How can a small protein grip a surface where greasy side chains lie among long, flexible, charged ones? Covering the former sheds water favorably, while burying the latter without a partner is costly. This is the problem posed by a helical site on a YpoC-like domain-containing protein from Bacillaceae.

Target sequence: MQVSERLQHEFFYLDSLTPADFFPEENRFYLGIDESMPWKNEKEAVIQIVHEWQPYLKELTGLFKERKNKETKPLMVKGISLFIRLLFWSNNEPTDLKNLQEKLVLFEAKPVNIVERLQFLMQRPTLYHSFIQLSELMIEQEKIFYKYMVMKKRVNRT

Starting minibinder, 92 residues: SEAVDAGLPPEARKRAAENRVRWAFLRNALKHFMPESGPKTAGLADELQRQLDAIEALLANAGSDKDEIERMLDAAEDVLEAFLDQIFAGRQ

Modelled complex:
């Protein structure tokens, strides 16, 4: 599968997998193959991403408990992709890996120190500490999203 | 669930699916903020839960009145907003 320039990032090239496997909706959209824009329906999008994360959370918990850190890499890369998608889609934007840091700086609905925290995850994805941070970021971003949506609704009520 | 709505016309099926998403958003928001609830917010949390349960019962029946469901969702959204306002006011 061709990979859009907007999704080029070395972290998401893993064995035979490419960014197209981790961000298929964005890749099809950026390539002009699909007009669907799920990030514009953010409530459904966030609920779905959080649900998709749950089996990975469960499997990763088991692998780290068994101290199988090396085996966690594919699941941690997937989990990090889900968090990045959660973060972008919470802000009504498709994932843009080419301009990742610039976009994270601009986002309103985001965790504190997200640039540094995400950089650490991507540099050291198989540490137990990285799994704990990812798990916390998933919960943190979901709470931020609910607060953001309530505040957005209030502003639009005039 | 979507299986409940399978016999509906396409437009009604889409409307039902959107209402289920609205319900899930409210339920998840209540769940995530409930640990921060206290005496001043307990009444709002209880009221929101009662409303979500009532909406869920209607969503379980494909023949339920979509206008009624949507009015109940609108009311539940107002209760959630009031609940969160009290939570955030207590933090200040």
């Amino acid at each position: 599968m061709q990979v859009s320039e907007r999704l080029q990032h070395e972290f998401f090239y893993l064995d035979s997998l490419t960014p197209a496997d981790f961000f298929p909706e964005e890749n099809r959209f950026y390539l002009g193959i699909d007009e669907s824009m799920p990030w514009k329906n953010e409530k459904e999008a966030v609920i779905q991403i959080v649900h998709e994360w749950q089996p990975y959370l469960k499997e990763l918990t088991g692998l780290f408990k068994e101290r199988k850190n090396k085996e966690t890499k594919p699941l941690m890369v997937k989990g990090i992709s889900l968090f990045i998608r959660l973060l972008f889609w919470s802000n009504n934007e498709p994932t843009d890996l080419k301009n990742l840091q610039e976009k994270l700086v601009l986002f309103e609905a985001k965790p504190v120190n997200i640039v540094e925290r995400l950089q650490f995850l991507m540099q050291r994805p198989t540490l137990y500490h990285s799994f704990i941070q990812l798990s916390e970021l998933m919960i943190e971003q979901e709470k931020i999203f609910y607060k953001y949506m309530v505040m957005k609704k209030r502003v639009n009520r005039t | 669930s979507e299986a409940v709505d399978a016999g509906l016309p396409p437009e009604a099926r889409k409307r039902a699916a959107e209402n289920r998403v609205r319900w899930a958003f409210l339920r998840n928001a209540l769940k995530h903020f409930m640990p921060e609830s206290g005496p001043k917010t307990a009444g709002l949390a209880d009221e929101l839960q009662r409303q979500l349960d009532a909406i869920e019962a209607l969503l379980a029946n494909a023949g339920s009145d979509k206008d009624e469901i949507e009015r109940m969702l609108d009311a539940a959204e107002d209760v959630l907003e009031a609940f969160l306002d009290q939570i955030f006011a207590g933090r200040q």

Every structure and outcome here is computed, and no binding has been measured. Each variant mutates the binder's running best, which is initially the starting design.

## Variant 1

Binder Glu36, on helix 2, forms a salt bridge with target Lys143. Is p.Glu36Leu harmful or helpful to the complex?

Prediction: Very harmful. The binder can no longer be placed reliably on the target. Leucine cannot pair with lysine's charge, which probably explains the drop.

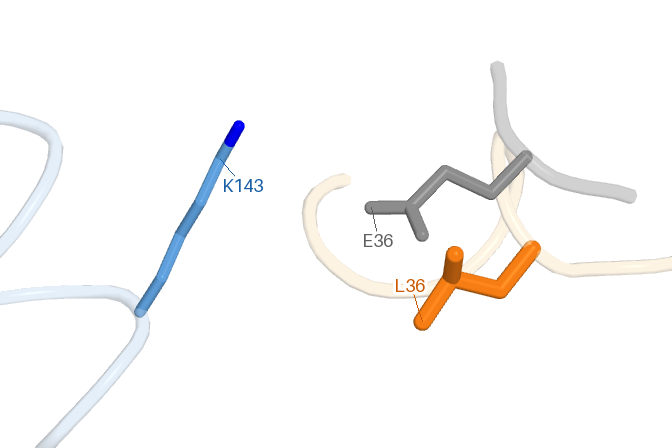
The site of p.Glu36Leu, with the old side chain in gray, the new one in orange and target Lys143 in blue. Here and below, any dashes link polar atoms that lie close in one sampled model; the text goes by what most predictions agree on, which may be fewer bonds.

## Variant 2

Binder Glu77, on helix 4, pairs with target Lys153. If you tried p.Glu77Ala, what outcome would you anticipate?

Prediction: A decline in modelled binding. No dependable bound arrangement emerges, perhaps because alanine is too short to reach the target.

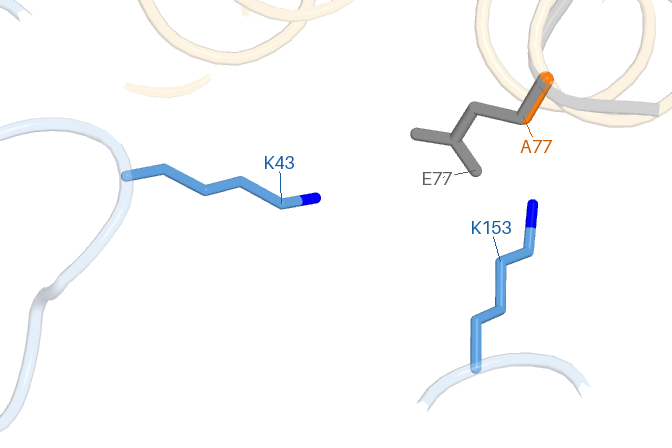
The p.Glu77Ala variant laid onto the earlier design's pose, with target Lys43 and Lys153.

## Variant 3

On binder helix 4, Glu81 and Leu84 both rest against target Val150, and Glu81 bridges to target Arg154 and Arg157. How should p.Glu81Phe with p.Leu84Glu rank against the running best?

Prediction: Far below it. The binder's placement becomes uncertain. Removing salt bridges and putting a charge beside valine could both hurt, but this variant cannot separate them.

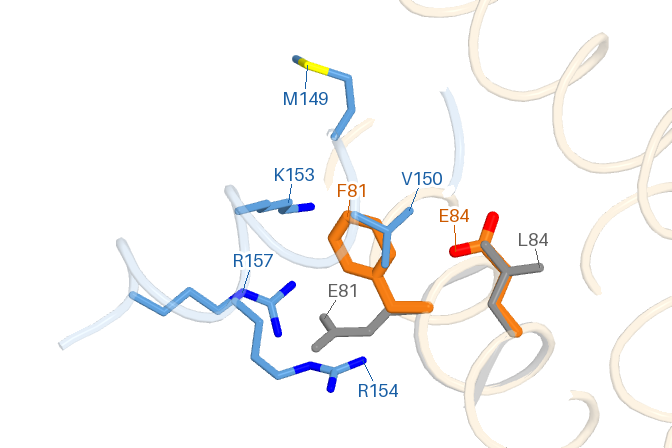
The p.Glu81Phe and p.Leu84Glu variant overlaid on the earlier pose, with target Met149, Val150, Lys153, Arg154 and Arg157.

## Variant 4

Binder Val21, on helix 2, lies against target Lys43 and Glu44. Is p.Val21Ile a neutral change?

Prediction: Yes, roughly neutral, so valine stays. Isoleucine meets the same residues, and its extra carbon seems to add little.

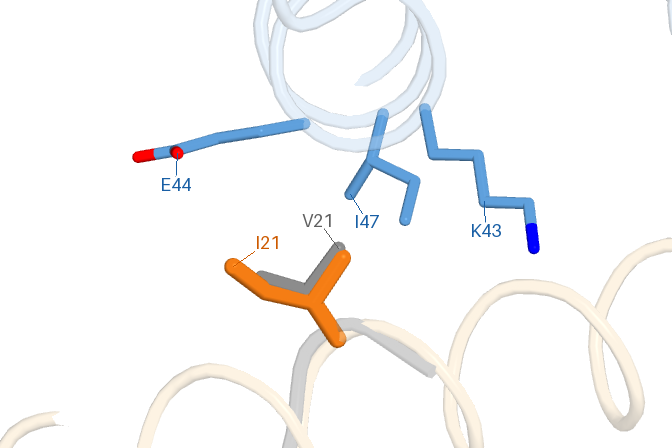
Mutation p.Val21Ile beside target Lys43, Glu44 and Ile47.

## Variant 5

Binder Phe88, on helix 4, leans on target Lys147. True or false: p.Phe88Asp would cost the binder some binding.

Prediction: False; predicted binding improves greatly, and this becomes the running best. Asp88 forms a salt bridge with Lys147, which suggests that this lysine prefers an opposite charge to a ring. Binder Phe33 also gains contact with Lys147, and binder Glu77 pairs with target Lys43.

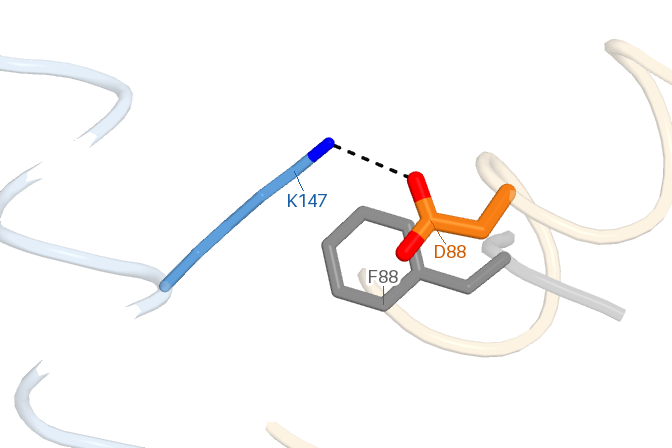
Mutation p.Phe88Asp beside target Lys147.

## Variant 6

Binder Asp74, on helix 4, only grazes target Lys153. How, does p.Asp74Leu change binding?

Prediction: Computed binding stays about the same, and the mutation is not kept. Leucine hardly reaches Lys153 either, so the position looks peripheral. The bridge from binder Glu77 to target Lys43 disappears without evident cost.

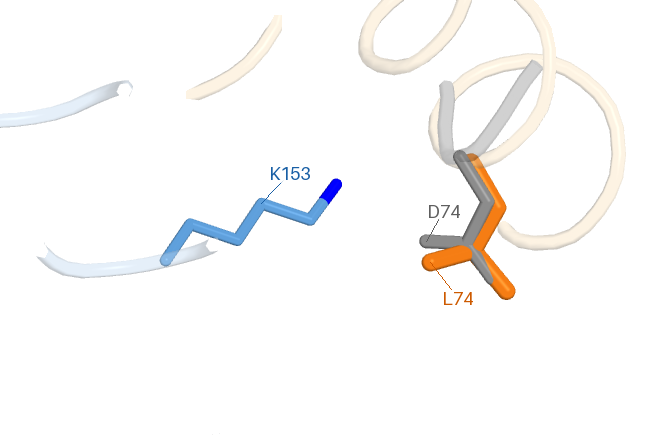
Mutation p.Asp74Leu near target Lys153.

## Variant 7

Binder Ala24, on helix 2, has marginal contact with target Ile47. Does p.Ala24Phe harm or help the complex?

Prediction: Neither, so alanine stays. The ring settles against Ile47, while binder Glu77 loses its bridge to target Lys43. The added packing apparently brings no net benefit.

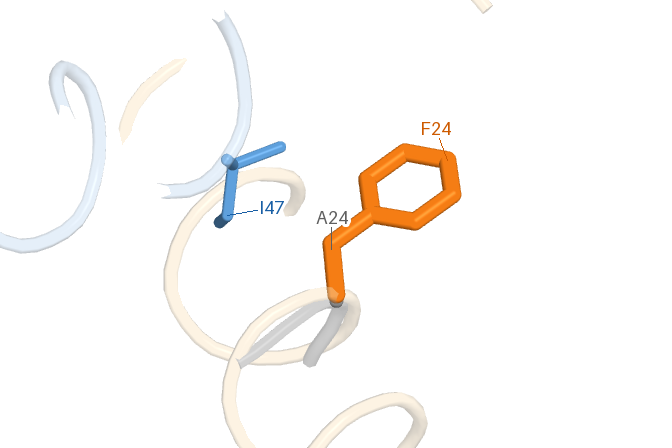
Mutation p.Ala24Phe beside target Ile47.

## Variant 8

Binder Glu81 lies against target Val150 and Arg154 and forms salt bridges with Arg154 and Arg157. What would you expect from p.Glu81Phe alone?

Prediction: A steep decline in modelled binding. Phenylalanine contacts target Val150 and Lys153, but this seems a poor substitute for pairing with arginine. The mutation is damaging even with Leu84 intact.

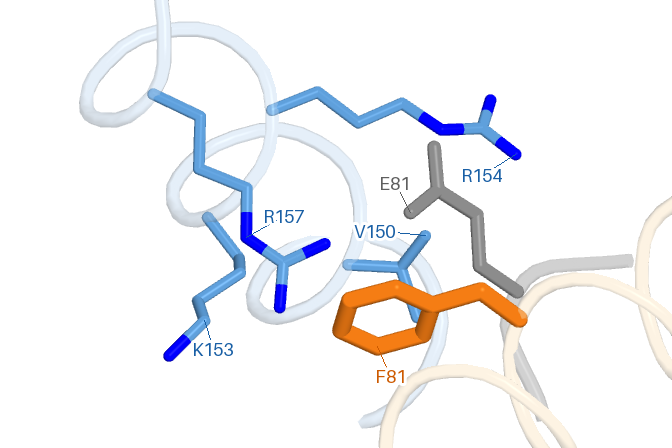
Mutation p.Glu81Phe among target Val150, Lys153, Arg154 and Arg157.

## Variant 9

Binder Phe33, on helix 2, touches target Lys143, Tyr146 and Lys147. Where should p.Phe33Trp rank against the running best?

Prediction: Above it, and the mutation is carried forward. Tryptophan keeps both lysine contacts, and its ring NH offers a donor that phenylalanine lacks. A new hydrogen bond to the Lys143 backbone plausibly outweighs losing the Tyr146 contact and binder Glu77's bridge to target Lys43.

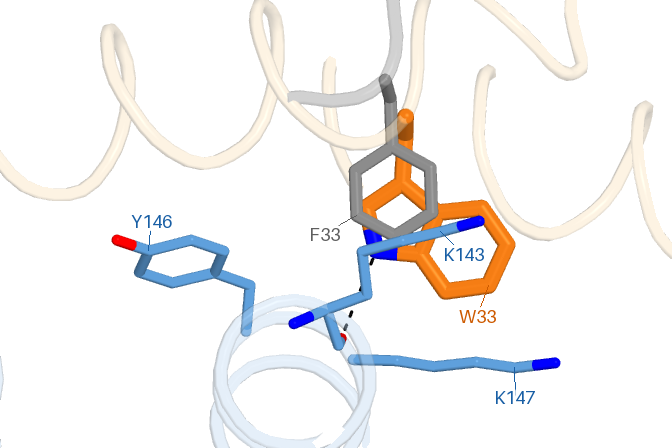
Mutation p.Phe33Trp with target Lys143, Tyr146 and Lys147.

## Variant 10

Binder Asp85, on helix 4, forms a salt bridge with target Arg154. Is p.Asp85Trp neutral for binding?

Prediction: Yes, it is computed to be about neutral, and aspartate stays. Tryptophan lies across target Met151 and Arg154, where packing may compensate for the lost charge pair.

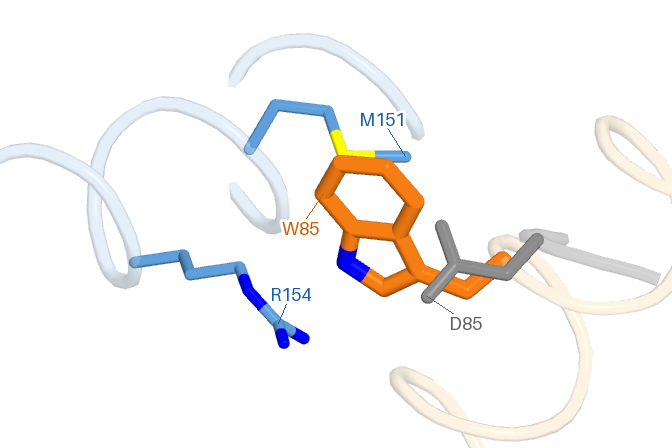
Mutation p.Asp85Trp beside target Met151 and Arg154.

## Variant 11

Binder His32, on helix 2, hydrogen-bonds to target Glu142 and presses against it, Lys143 and Tyr146. True or false: p.His32Ala would weaken binding.

Prediction: False; modelled binding improves, giving a new running best. Alanine retains only the Tyr146 contact, and binder Arg91 now sits near the like charge of target Lys143. These contacts do not explain the gain.

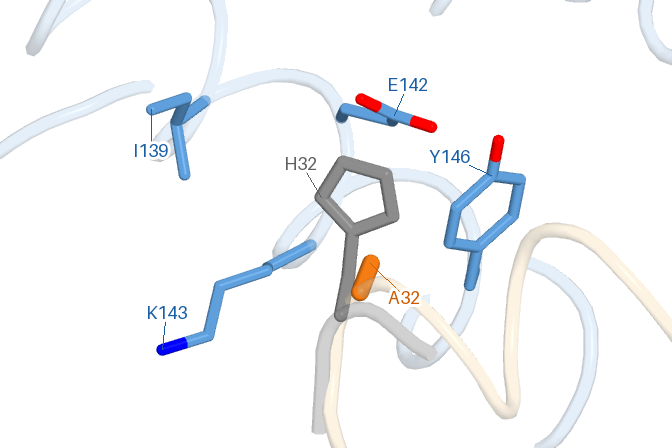
Mutation p.His32Ala with target Ile139, Glu142, Lys143 and Tyr146.

## Variant 12

Binder Glu77 still pairs with target Lys153. Briefly, what does p.Glu77Arg do to binding?

Prediction: It leaves expected binding much as it is, and glutamate stays. Arginine hydrogen-bonds to the backbone of target Met149 and Val150 and rests on Val150, possibly making up for the salt bridge. Binder Phe25 also reaches target Val150, and binder Leu84 reaches target Lys147.

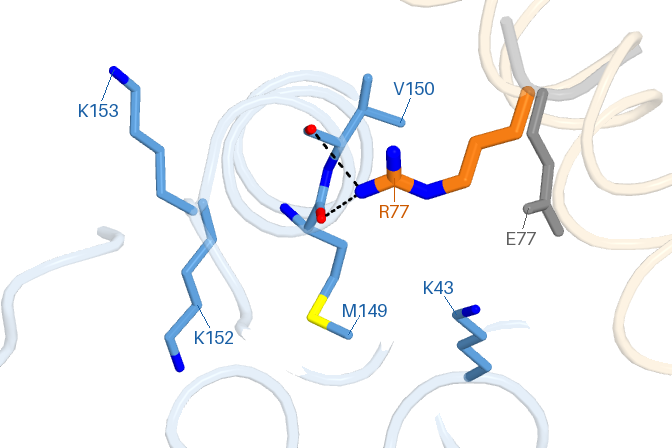
Mutation p.Glu77Arg with target Lys43, Met149, Val150, Lys152 and Lys153.

## Variant 13

On binder helix 2, Val21 touches target Lys43 and Glu44, while Phe25 nestles among target Lys43, Phe145, Tyr146 and Met149. Is p.Val21Asn with p.Phe25Val harmful or helpful?

Prediction: Very harmful. Asn21 merely brushes target Glu44 and Ile47, and Val25 trades Phe145 for Ile47. Helix 4 contacts shift too, with binder Leu84 leaving target Val150 for Lys147. Reduced hydrophobic packing is a likely cause, though neither mutation can be singled out.

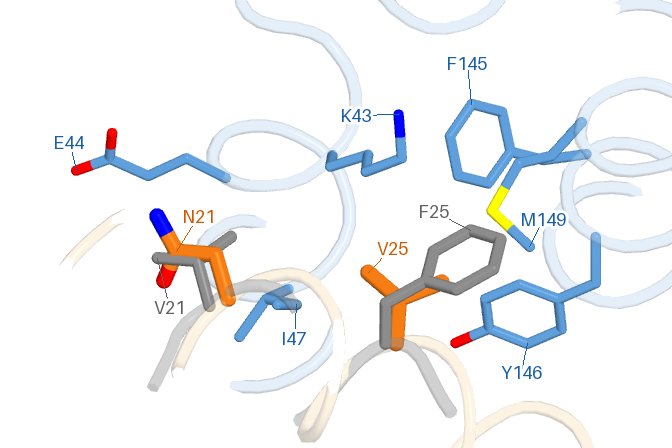
Mutations p.Val21Asn and p.Phe25Val with target Lys43, Glu44, Ile47, Phe145, Tyr146 and Met149.

## Variant 14

Binder Glu77 offers target Lys153 a negative charge. What would you anticipate from the similarly sized but uncharged p.Glu77Gln?

Prediction: A decline in computed binding. Glutamine only skims target Lys43, Val150 and Lys153, although binder Phe25 gains contact with Val150 and binder Asp78 pairs with target Arg157. Position 77 seems to need a firm polar interaction, which glutamate and arginine supply in different ways.

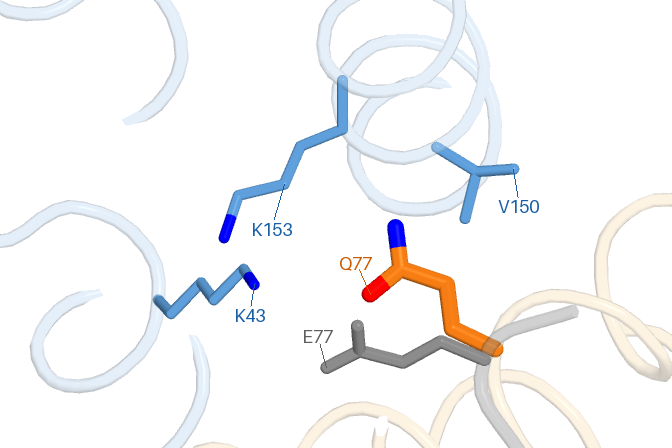
Mutation p.Glu77Gln near target Lys43, Val150 and Lys153.

## Variant 15

Binder Glu81 and Asp85 both pair with target Arg154, and Glu81 also engages target Val150 and Arg157. How should p.Glu81Asp with p.Asp85Gln rank?

Prediction: Level with the running best, which stands. Asp81 keeps Val150 and the Arg154 bridge, Gln85 rests against Arg154, and binder Asp78 takes over pairing with Arg157. Both arginines still have acidic partners, which may explain the tolerance.

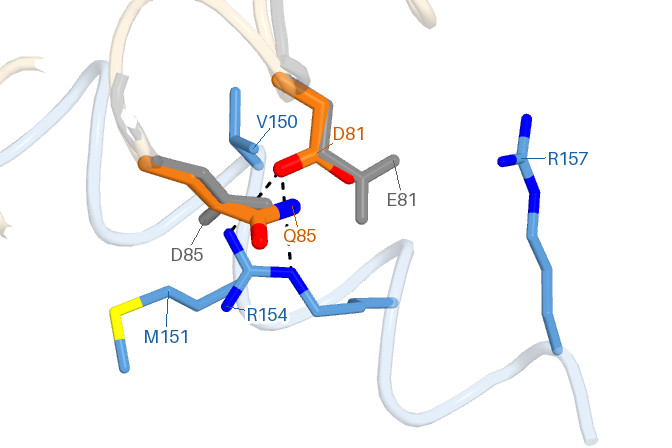
Mutations p.Glu81Asp and p.Asp85Gln with target Val150, Met151, Arg154 and Arg157.

## Variant 16

Binder Leu84 sits against target Val150. Is p.Leu84His a neutral change?

Prediction: No, it is strongly detrimental. Histidine contacts target Lys147 instead of Val150, suggesting that a polar ring is a poor cover for this hydrophobic spot.

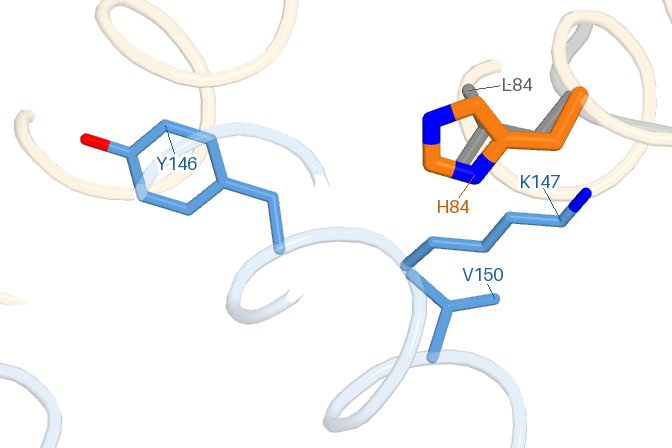
Mutation p.Leu84His with target Tyr146, Lys147 and Val150.

## Variant 17

Binder Arg22, on helix 2, makes no consistent target contact, while binder Leu84 touches target Val150. True or false: p.Arg22Glu with p.Leu84Phe would cost some binding.

Prediction: False; predicted binding rises, and both mutations are kept. Glu22 lies against target Lys43 and forms a salt bridge with it, while Phe84 spans target Tyr146, Lys147, Val150 and Met151. Either mutation or both could be responsible. Elsewhere, binder Phe25 reaches Val150, binder Arg91 moves away from target Lys143, and binder Glu81 loses its bridge to target Arg157.

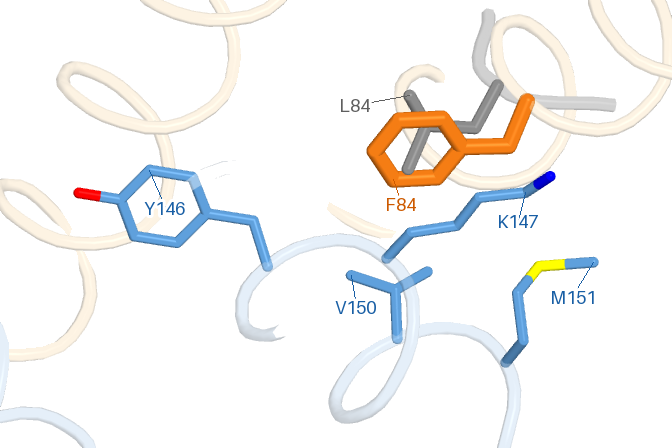
Mutation p.Leu84Phe with target Tyr146, Lys147, Val150 and Met151.

## Variant 18

Binder Phe25 now contacts target Lys43, Phe145, Tyr146, Met149 and Val150. In short, how does p.Phe25Trp change binding?

Prediction: It erodes modelled binding, so phenylalanine stays. Tryptophan meets the same residues, but binder Val21 loses target Lys43 and binder Phe84 loses target Met151. The larger ring may nudge the surfaces out of register.

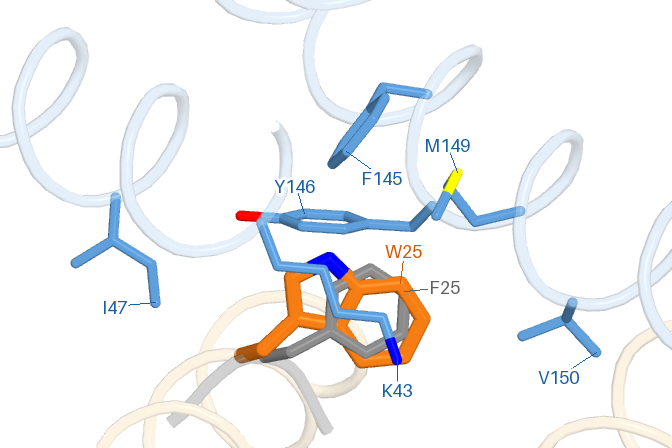
Mutation p.Phe25Trp with target Lys43, Ile47, Phe145, Tyr146, Met149 and Val150.

## Which design ranks best overall?

Variant 17 does, carrying p.Phe88Asp, p.Phe33Trp, p.His32Ala, p.Arg22Glu and p.Leu84Phe. It ranks far above the start, and its interface is predicted with confidence.

Final sequence: SEAVDAGLPPEARKRAAENRVEWAFLRNALKAWMPESGPKTAGLADELQRQLDAIEALLANAGSDKDEIERMLDAAEDVLEAFFDQIDAGRQ

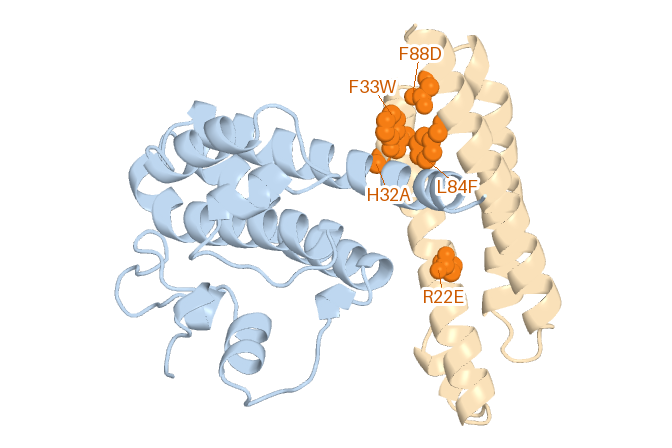
The whole final complex, with the target in pale blue, the binder in pale orange and side chains that differ from the start as orange spheres.

## What does this target want from a binder?

The predictions favor a hydrophobic center, supplied by binder helices 2 and 4, over target Tyr146, Met149 and Val150. Phenylalanine suits binder position 25, and leucine or phenylalanine suits 84. Nearby, they prefer a small alanine at 32 and a hydrogen-bonding tryptophan at 33.

Around that center, they favor acids facing the target's positive charges: binder position 36 toward Lys143, 88 toward Lys147 and 81 toward Arg154. Binder Glu22 facing target Lys43 fits this pattern, though it is never tested alone. Position 77 does best with glutamate or arginine, while 24, 74 and 85 tolerate the substitutions tried.

The predictions argue against hydrophobic replacements at 36 or 81, alanine or glutamine at 77, histidine at 84, tryptophan at 25, and making 21 polar while shrinking 25.